# Designing a minibinder against PyrR

Our starting design is a helical minibinder of 76 residues that rests its first and third helices against PyrR, the bifunctional pyr operon transcriptional regulator and uracil phosphoribosyltransferase from Pseudomonadota. Every structure and binding effect we discuss is computed, and none is measured in a laboratory.

Here is the target: MPEVEPLLGELAEGLRRLLAERGVARPCLVGIHTGGVWVAQRLHAALGVAEPLGILDISFYRDDFTRVGMNPAVRPSQIPFEVDERDIVLVDDVLYTGRTIRAALNEIFDYGRPRRVLLAVLVDRGGRELPIQPDVAALRLALGPKEHVKLAGPEPLRLVRVRRDEG

And here is the starting binder: MSDIIKTAKIEAKLILKMLDNEDGIVKELNREVRDAIDDFFRNAEAGDEKSAIYYFRRALKLHRRWQKALLKAKRQ

In silico complex, binder last:
């Protein structure tokens, strides 16, 4: 797997260009727990964003949370800025089916009505189940359904590729 | 009791602490969040997980609205 630090640099540059193209001077960054928060922290620092970083725990907004085991550690969402009419950059580490992003959008809209939401991800691995695409991605992969990638961290940040087809 | 309900109880208690810390501000939404949390606990204790989850999701939505209103009130 590629090294994460160069990819973070690429993501920050891509996001900077996107924000300029869209006329976004004062973005609000929101990271999705847990890997998305690590990526968002790096982007926040690199871009010098004035608004404090927003953090989302989307566990209770997932459409399948009644089927999936819950992590007993609870990490409350924190949105330290008004959402109304703001340009929000939603940040995640790995984009797969799009279901995590849908859950995050549902939660964001409970806080207000943003002017827009842009999506930045470290890795787009394909395998979408919803019509959701990132506006910026540092690494694009075409993984099969039995291949996985995850961001390990917080120190160091490493991409780990796993194959489960051992049958 | 399912892991979902156990985790929801933990979050509900954190929400109640946040409401307590700002009890004198945005009183109507504060009460609405508490009412939804009370309904959640009542249904969880009755073993009605479907109803408990419904009221917990309602409490989350109301809590986000309360946080928005609180942020606005504190800026003035």
């Amino acid at each position: 797997m590629p090294e994460v630090e160069p990819l973070l640099g690429e993501l920050a540059e891509g996001l900077r260009r996107l924000l300029a193209e869209r006329g976004v001077a004062r973005p609000c960054l929101v990271g999705i727990h847990t890997g998305g928060v690590w990526v968002a922290q790096r982007l926040h620092a690199a871009l010098g964003v004035a608004e404090p970083l927003g953090i989302l725990d989307i566990s209770f907004y997932r459409d399948d949370f009644t089927r999936v085991g819950m992590n007993p550690a609870v990490r409350p969402s924190q949105i330290p800025f008004e959402v109304d009419e703001r340009d929000i950059v939603l940040v995640d580490d790995v984009l797969y089916t799009g279901r995590t992003i849908r859950a995050a959008l549902n939660e964001i809209f409970d806080y207000g009505r943003p002017r827009r939401v842009l999506l930045a991800v470290l890795v787009d691995r394909g395998g979408r189940e919803l019509p959701i695409q990132p506006d910026v991605a540092a690494l694009r992969l075409a993984l099969g359904p039995k291949e996985h990638v995850k961001l390990a961290g917080p120190e160091p940040l490493r991409l780990v590729r796993v194959r489960r087809d051992e049958g | 009791m399912s892991d979902i309900i156990k985790t929801a109880k933990i979050e509900a208690k954190l929400i109640l602490k946040m409401l307590d810390n700002e009890d004198g501000i945005v009183k109507e939404l504060n009460r609405e969040v508490r009412d939804a949390i009370d309904d959640f606990f009542r249904n969880a204790e009755a073993g009605d997980e479907k109803s408990a989850i419904y009221y917990f999701r309602r409490a989350l939505k109301l809590h986000r609205r309360w946080q928005k209103a609180l942020l606005k009130a504190k800026r003035q």

The binder's helix 1 lies across target F60, F65, M70 and V74. Helix 3 also meets target F60 and F65, then runs past target D110 and Y111 toward F81. We make each design from the best one so far, which we call the parent.

## 1. R57->H

We begin on helix 3, where binder R57 hydrogen-bonds to the backbone of target R62 and leans on target F65. Under R57->H, predicted binding is impaired, so we keep the parent.

The histidine variant has no reliably modelled placement. Perhaps the shorter side chain cannot reach the target backbone, but we have no contacts to check that against.

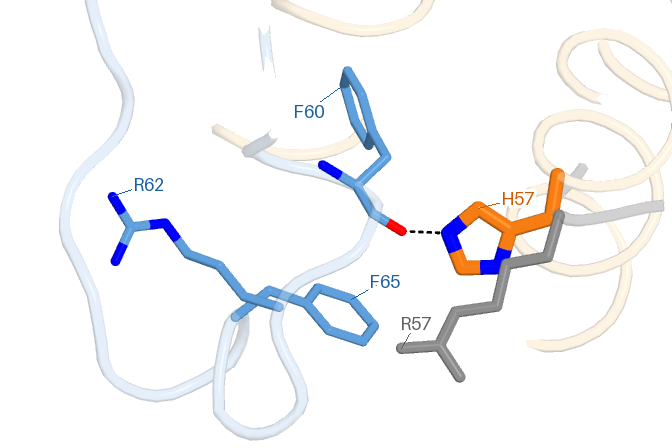
R57->H near target F60, R62 and F65, with the old side chain in gray, the new one in orange and target residues in blue. Here and below, any dashes link polar atoms that lie close in one sampled model; some don't hold up in repeat predictions, and the text doesn't count them.

## 2. E11->M/L14->Q

On helix 1, binder E11 lies against target F60 and V74, while binder L14 only grazes target V74 and P76. Against the parent, E11->M/L14->Q likely wins on predicted binding, and it becomes our new parent.

M11 keeps the glutamate's partners and adds target D57, R75 and P76. Q14 hydrogen-bonds to the backbone of target V74 and rests on P76. Binder I15 and M18 join the interface, although binder K61 loses target D110 and binder R64 loses its hydrogen bond to target Y111. Methionine plausibly suits this greasy patch better than a carboxylate, but we cannot divide the credit between the mutations.

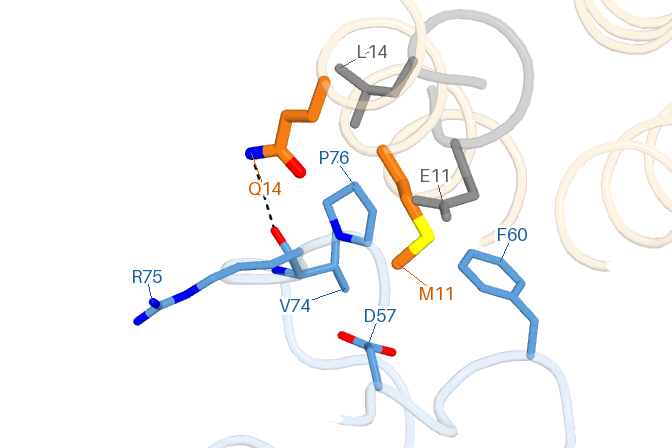
E11->M/L14->Q with target D57, F60, V74, R75 and P76.

## 3. L71->Y

Binder L71, late in helix 3, sits on target P80 and F81. The L71->Y variant, set against the parent, is predicted to bind about equally well, and we retain leucine.

Tyrosine touches the same residues, which suggests that either side chain supplies enough nonpolar surface here.

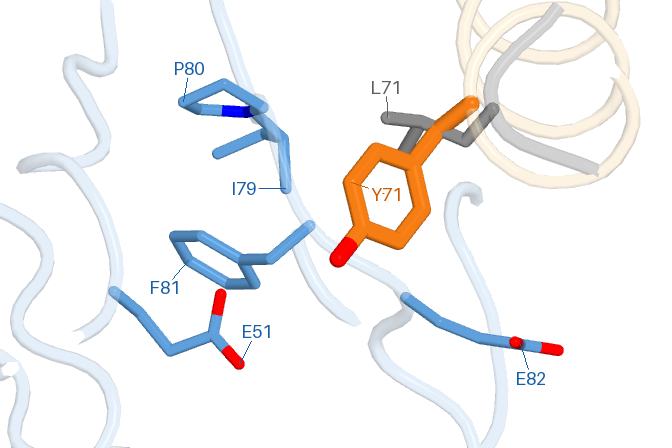
L71->Y with target I79, P80, F81 and E82.

## 4. Q14->D

Now take binder Q14, with its hydrogen bond to the backbone of target V74 and its contact with P76. Modelled binding suffers under Q14->D, so glutamine stays.

Aspartate still touches target P76 and forms a salt bridge with target R75. However, the backbone bond disappears, as does binder M11's contact with that arginine. The new charge pair apparently does not repay those losses.

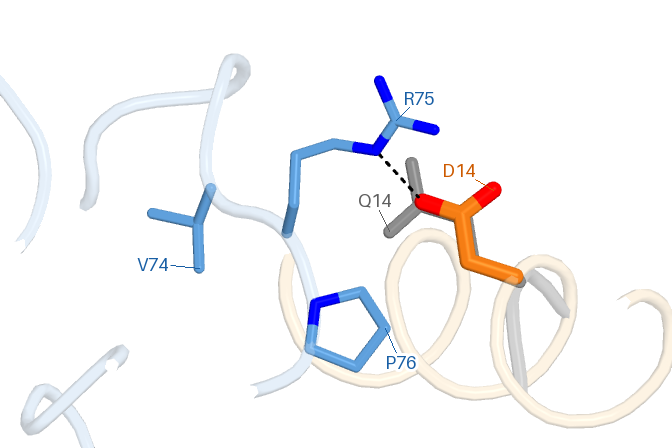
Q14->D with target V74, R75 and P76.

## 5. M11->N

Binder M11 reaches across target D57, F60, V74, R75 and P76. Against the parent, M11->N is predicted to lose heavily, and we keep methionine.

The modelled complex is too uncertain to show new contacts. Still, asparagine is short and polar, and the earlier glutamate is charged, so a reasonable inference is that this position prefers a long, nonpolar side chain.

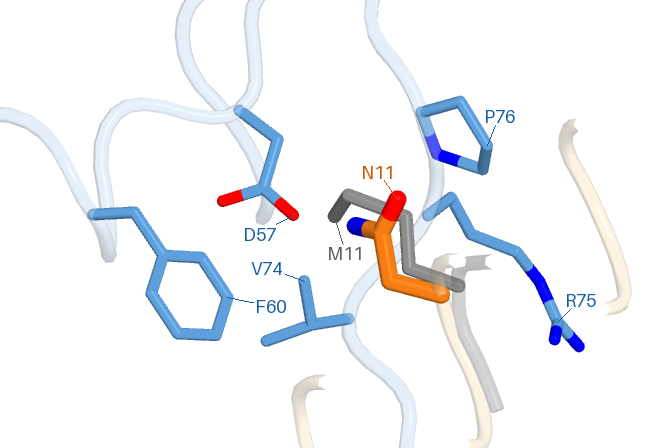
M11->N with target D57, F60, V74, R75 and P76.

## 6. Q67->Y

On helix 3, binder Q67 hydrogen-bonds to the backbone of target S77 and I79, and both bonds to and rests against target Y111. The Q67->Y variant is a weaker predicted binder than the parent, so we set it aside.

Tyrosine lies against target Q78 and I79 but makes none of those hydrogen bonds. Glutamine's amide can donate and accept bonds at once, and ring packing seems a poor substitute.

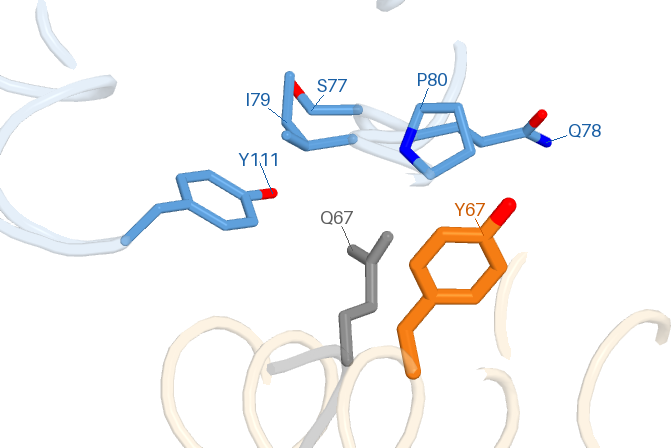
Q67->Y with target S77, Q78, I79, P80 and Y111.

## 7. I4->F/K72->N

Binder I4, early in helix 1, contacts target F65 and M70, while binder K72 on helix 3 just brushes target E82. Under I4->F/K72->N, computed binding is essentially preserved, and the parent stands.

F4 adds target F60 to its neighbours, N72 remains marginal, and binder K68 gains a salt bridge with target E82. Notice that extra contacts need not improve a prediction. The mutations may each matter little, or they may offset one another.

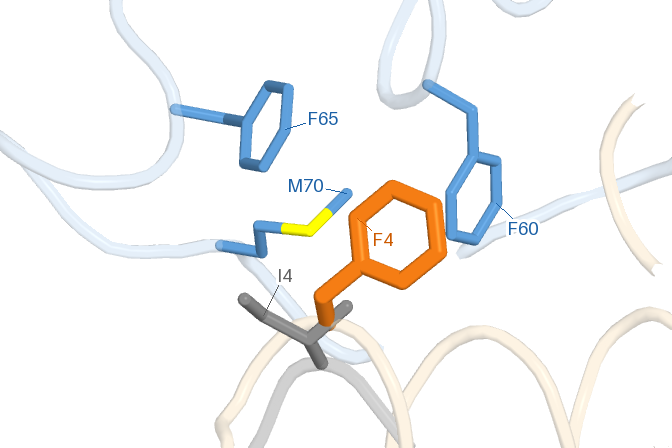
I4->F with target F60, F65 and M70.

## 8. I53->M

In the parent, binder I53 on helix 3 has no persistent contact with the target. I53->M wins on predicted binding by a wide margin, and we carry it forward.

M53 now reaches target F60. Unbranched, flexible methionine can probably settle against that ring where the shorter, branched isoleucine cannot. The gain comes even though binder L60 slips away from target F60 and binder Q67 stops packing against target Y111, keeping its hydrogen bond.

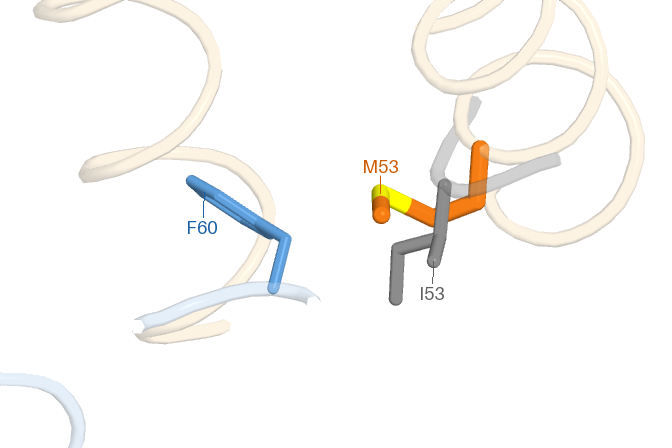
I53->M with target F60.

## 9. R57->K/L71->R

Binder R57 now hydrogen-bonds to the backbone of target F60, and binder L71 still covers target P80 and F81. The R57->K/L71->R variant is expected to bind more weakly than the parent, so we take neither mutation.

K57 loses the backbone bond and merely skims target F65. R71 bonds to the backbone of target I79, touches F81 and forms a salt bridge with E82, while binder Q67 loses its bond to target Y111. Losing arginine at 57 may be the cost, as R57->H also suggests, but this pair cannot settle that.

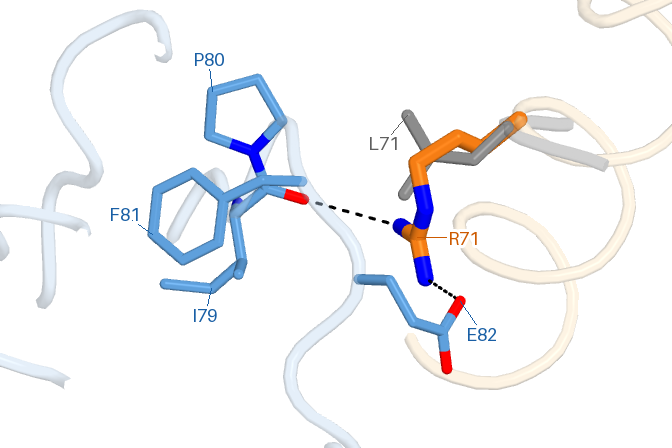
L71->R with target I79, P80, F81 and E82.

## 10. L60->Y

Binder L60, midway along helix 3, makes only glancing contact with target F60. Under L60->Y, predicted binding is severely impaired, and leucine stays.

Tyrosine finds target Y61, but binder I4 loses target F60 and binder M18 loses target Q78. Both losses fall on helix 1, so the bulkier ring may be shifting how the whole binder sits.

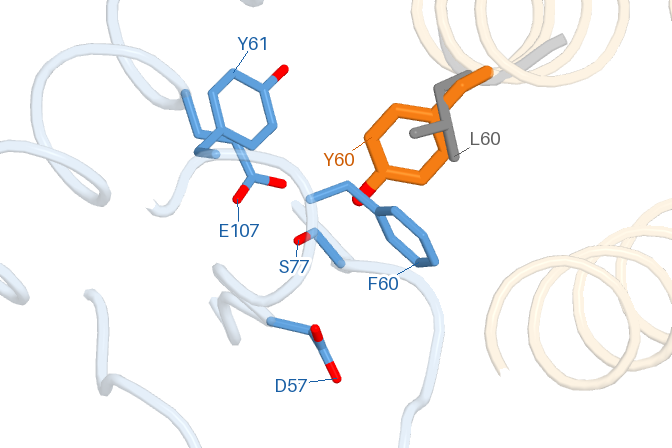
L60->Y with target D57, F60, Y61, S77 and E107.

## 11. I10->F

Back on helix 1, binder I10 nestles against target P72 and V74. Against the parent, I10->F likely ties on modelled binding, so we keep isoleucine.

Phenylalanine holds on to target P72 and exchanges V74 for M70. That looks like an even trade of one nonpolar contact for another.

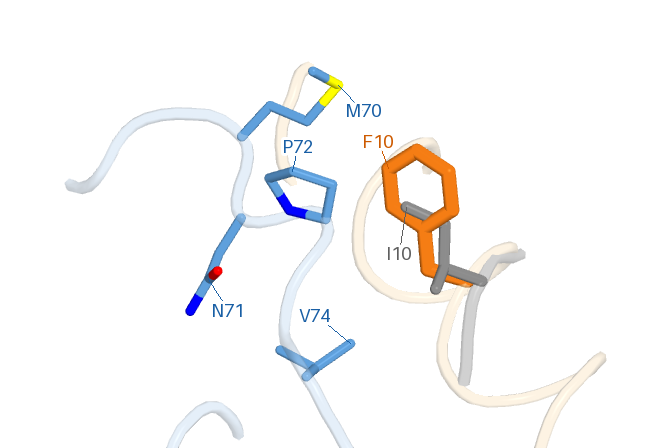
I10->F with target M70, N71, P72 and V74.

## 12. Q67->A

We return to binder Q67, bonded to target Y111 and the backbone of target S77 and I79. The Q67->A variant is computed to be a weaker binder than the parent, and we leave it behind.

Alanine makes no lasting target contact, and binder M18 loses target Q78. With both a small side chain and a large one falling short, the missing hydrogen bonds are a likelier explanation than size alone.

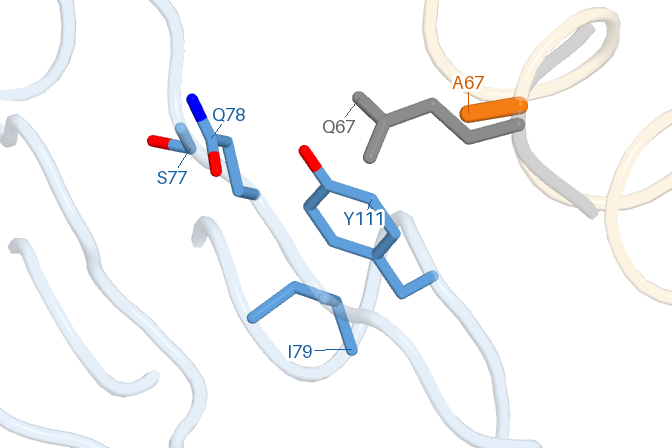
Q67->A with target S77, Q78, I79 and Y111.

## 13. R65->D

Binder R65 sits on helix 3 without any regular partner on the target. Under R65->D, predicted binding is improved, and this design becomes the parent.

Aspartate has no regular partner either, so the contacts do not explain the gain. Reversing the charge might alter longer-range electrostatics or interactions within the binder, but that is conjecture.

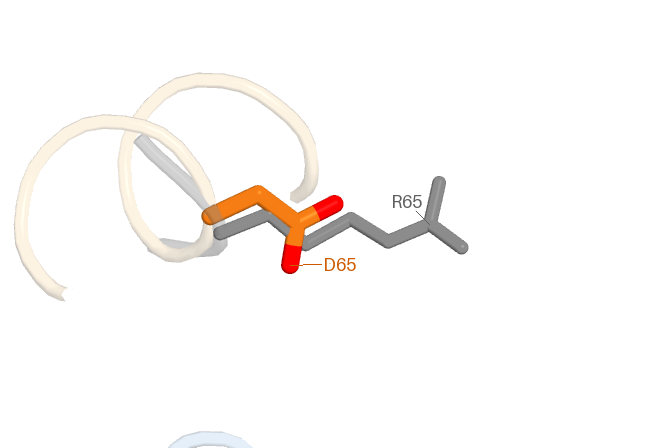
R65->D, with no target residue near enough to be drawn.

## 14. Q67->H

In this parent, binder Q67 keeps its hydrogen bonds to target S77, I79 and Y111. Q67->H loses badly on predicted binding, so the parent is unchanged.

Histidine retains only the bond to the backbone of target I79. Binder M11 regains target R75, while binder M18 loses target Q78. The rigid ring probably cannot reproduce the amide's geometry, though lost bonds alone do not explain why the drop is larger than with alanine.

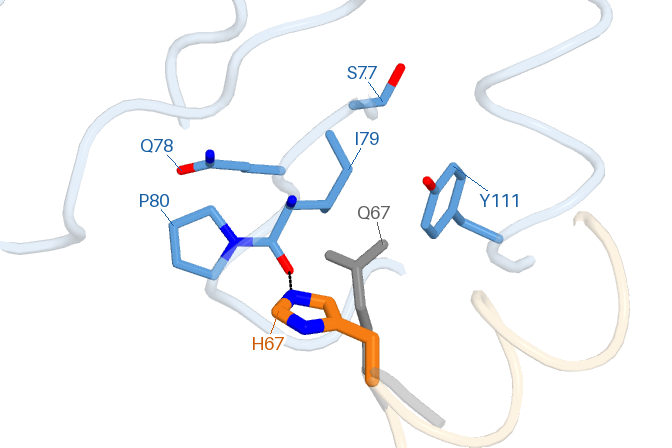
Q67->H with target S77, Q78, I79, P80 and Y111.

## 15. Q67->K

Here lysine replaces the same binder glutamine, which links target Y111 with the backbone of target S77 and I79. The Q67->K variant, set against the parent, is a far weaker predicted binder, and we keep glutamine.

No dependable arrangement of the complex emerges. Lysine brings a charge and its side chain cannot accept hydrogen bonds, which plausibly conflicts with a site suited to a neutral amide.

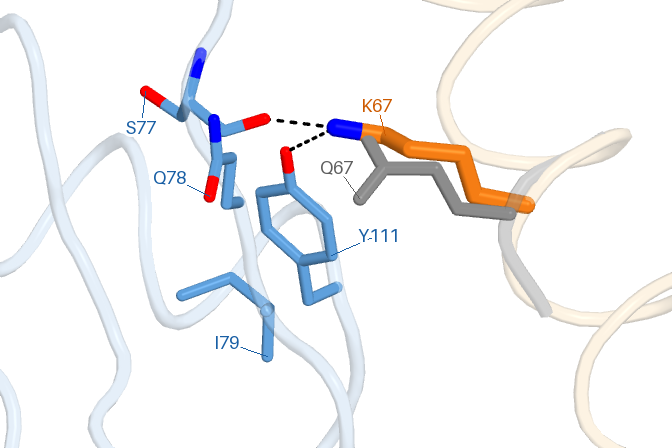
Q67->K with target S77, Q78, I79 and Y111.

## What this target wants from a binder

Our best design is number 13, which carries E11->M/L14->Q/I53->M/R65->D. It is predicted to bind far better than the start, and its interface is modelled with confidence.

Here is its sequence: MSDIIKTAKIMAKQILKMLDNEDGIVKELNREVRDAIDDFFRNAEAGDEKSAMYYFRRALKLHRDWQKALLKAKRQ

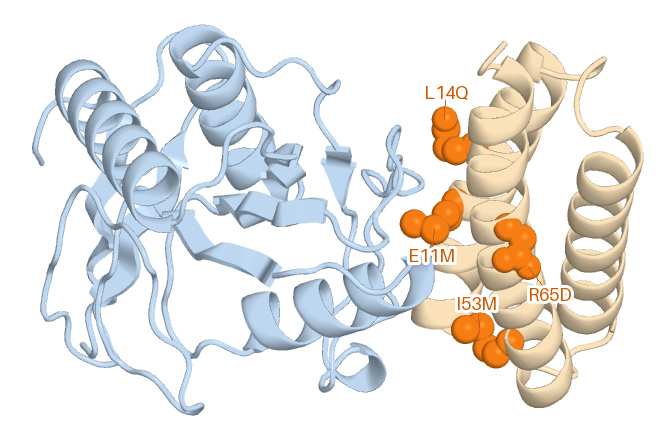
The whole final complex, with the target in pale blue, the binder in pale orange and side chains that differ from the start as orange spheres.

The site is mostly target loops, and the predictions favor covering their nonpolar side chains. Binder M11 and M53, both long and flexible, gather around target F60 alongside binder I4, T7, A8 and F56. Binder Q14, I15 and M18 cover target P76. Neutral glutamine is favored over aspartate at 14, although its backbone hydrogen bond is absent from the final model.

The predictions also favor well-placed polar groups on helix 3. Binder Q67 bonds to target Y111 and the backbone of target S77 and I79, and it outperforms tyrosine, alanine, histidine and lysine. Arginine appears preferred at binder 57, where it reaches the backbone of target F60. Binder R64 pairs with target D110 and binder K68 bonds to the backbone of target Y111, though neither is tested by mutation. Aspartate is favored over arginine at binder 65, for reasons we cannot see.

Aromatic rings seem tolerated at binder 4, 10 and 71, with no predicted gain. What the predictions tell us to avoid is a short polar residue at binder 11, aspartate at 14, histidine at 57, a bulky tyrosine at 60, and giving up the glutamine amide at 67.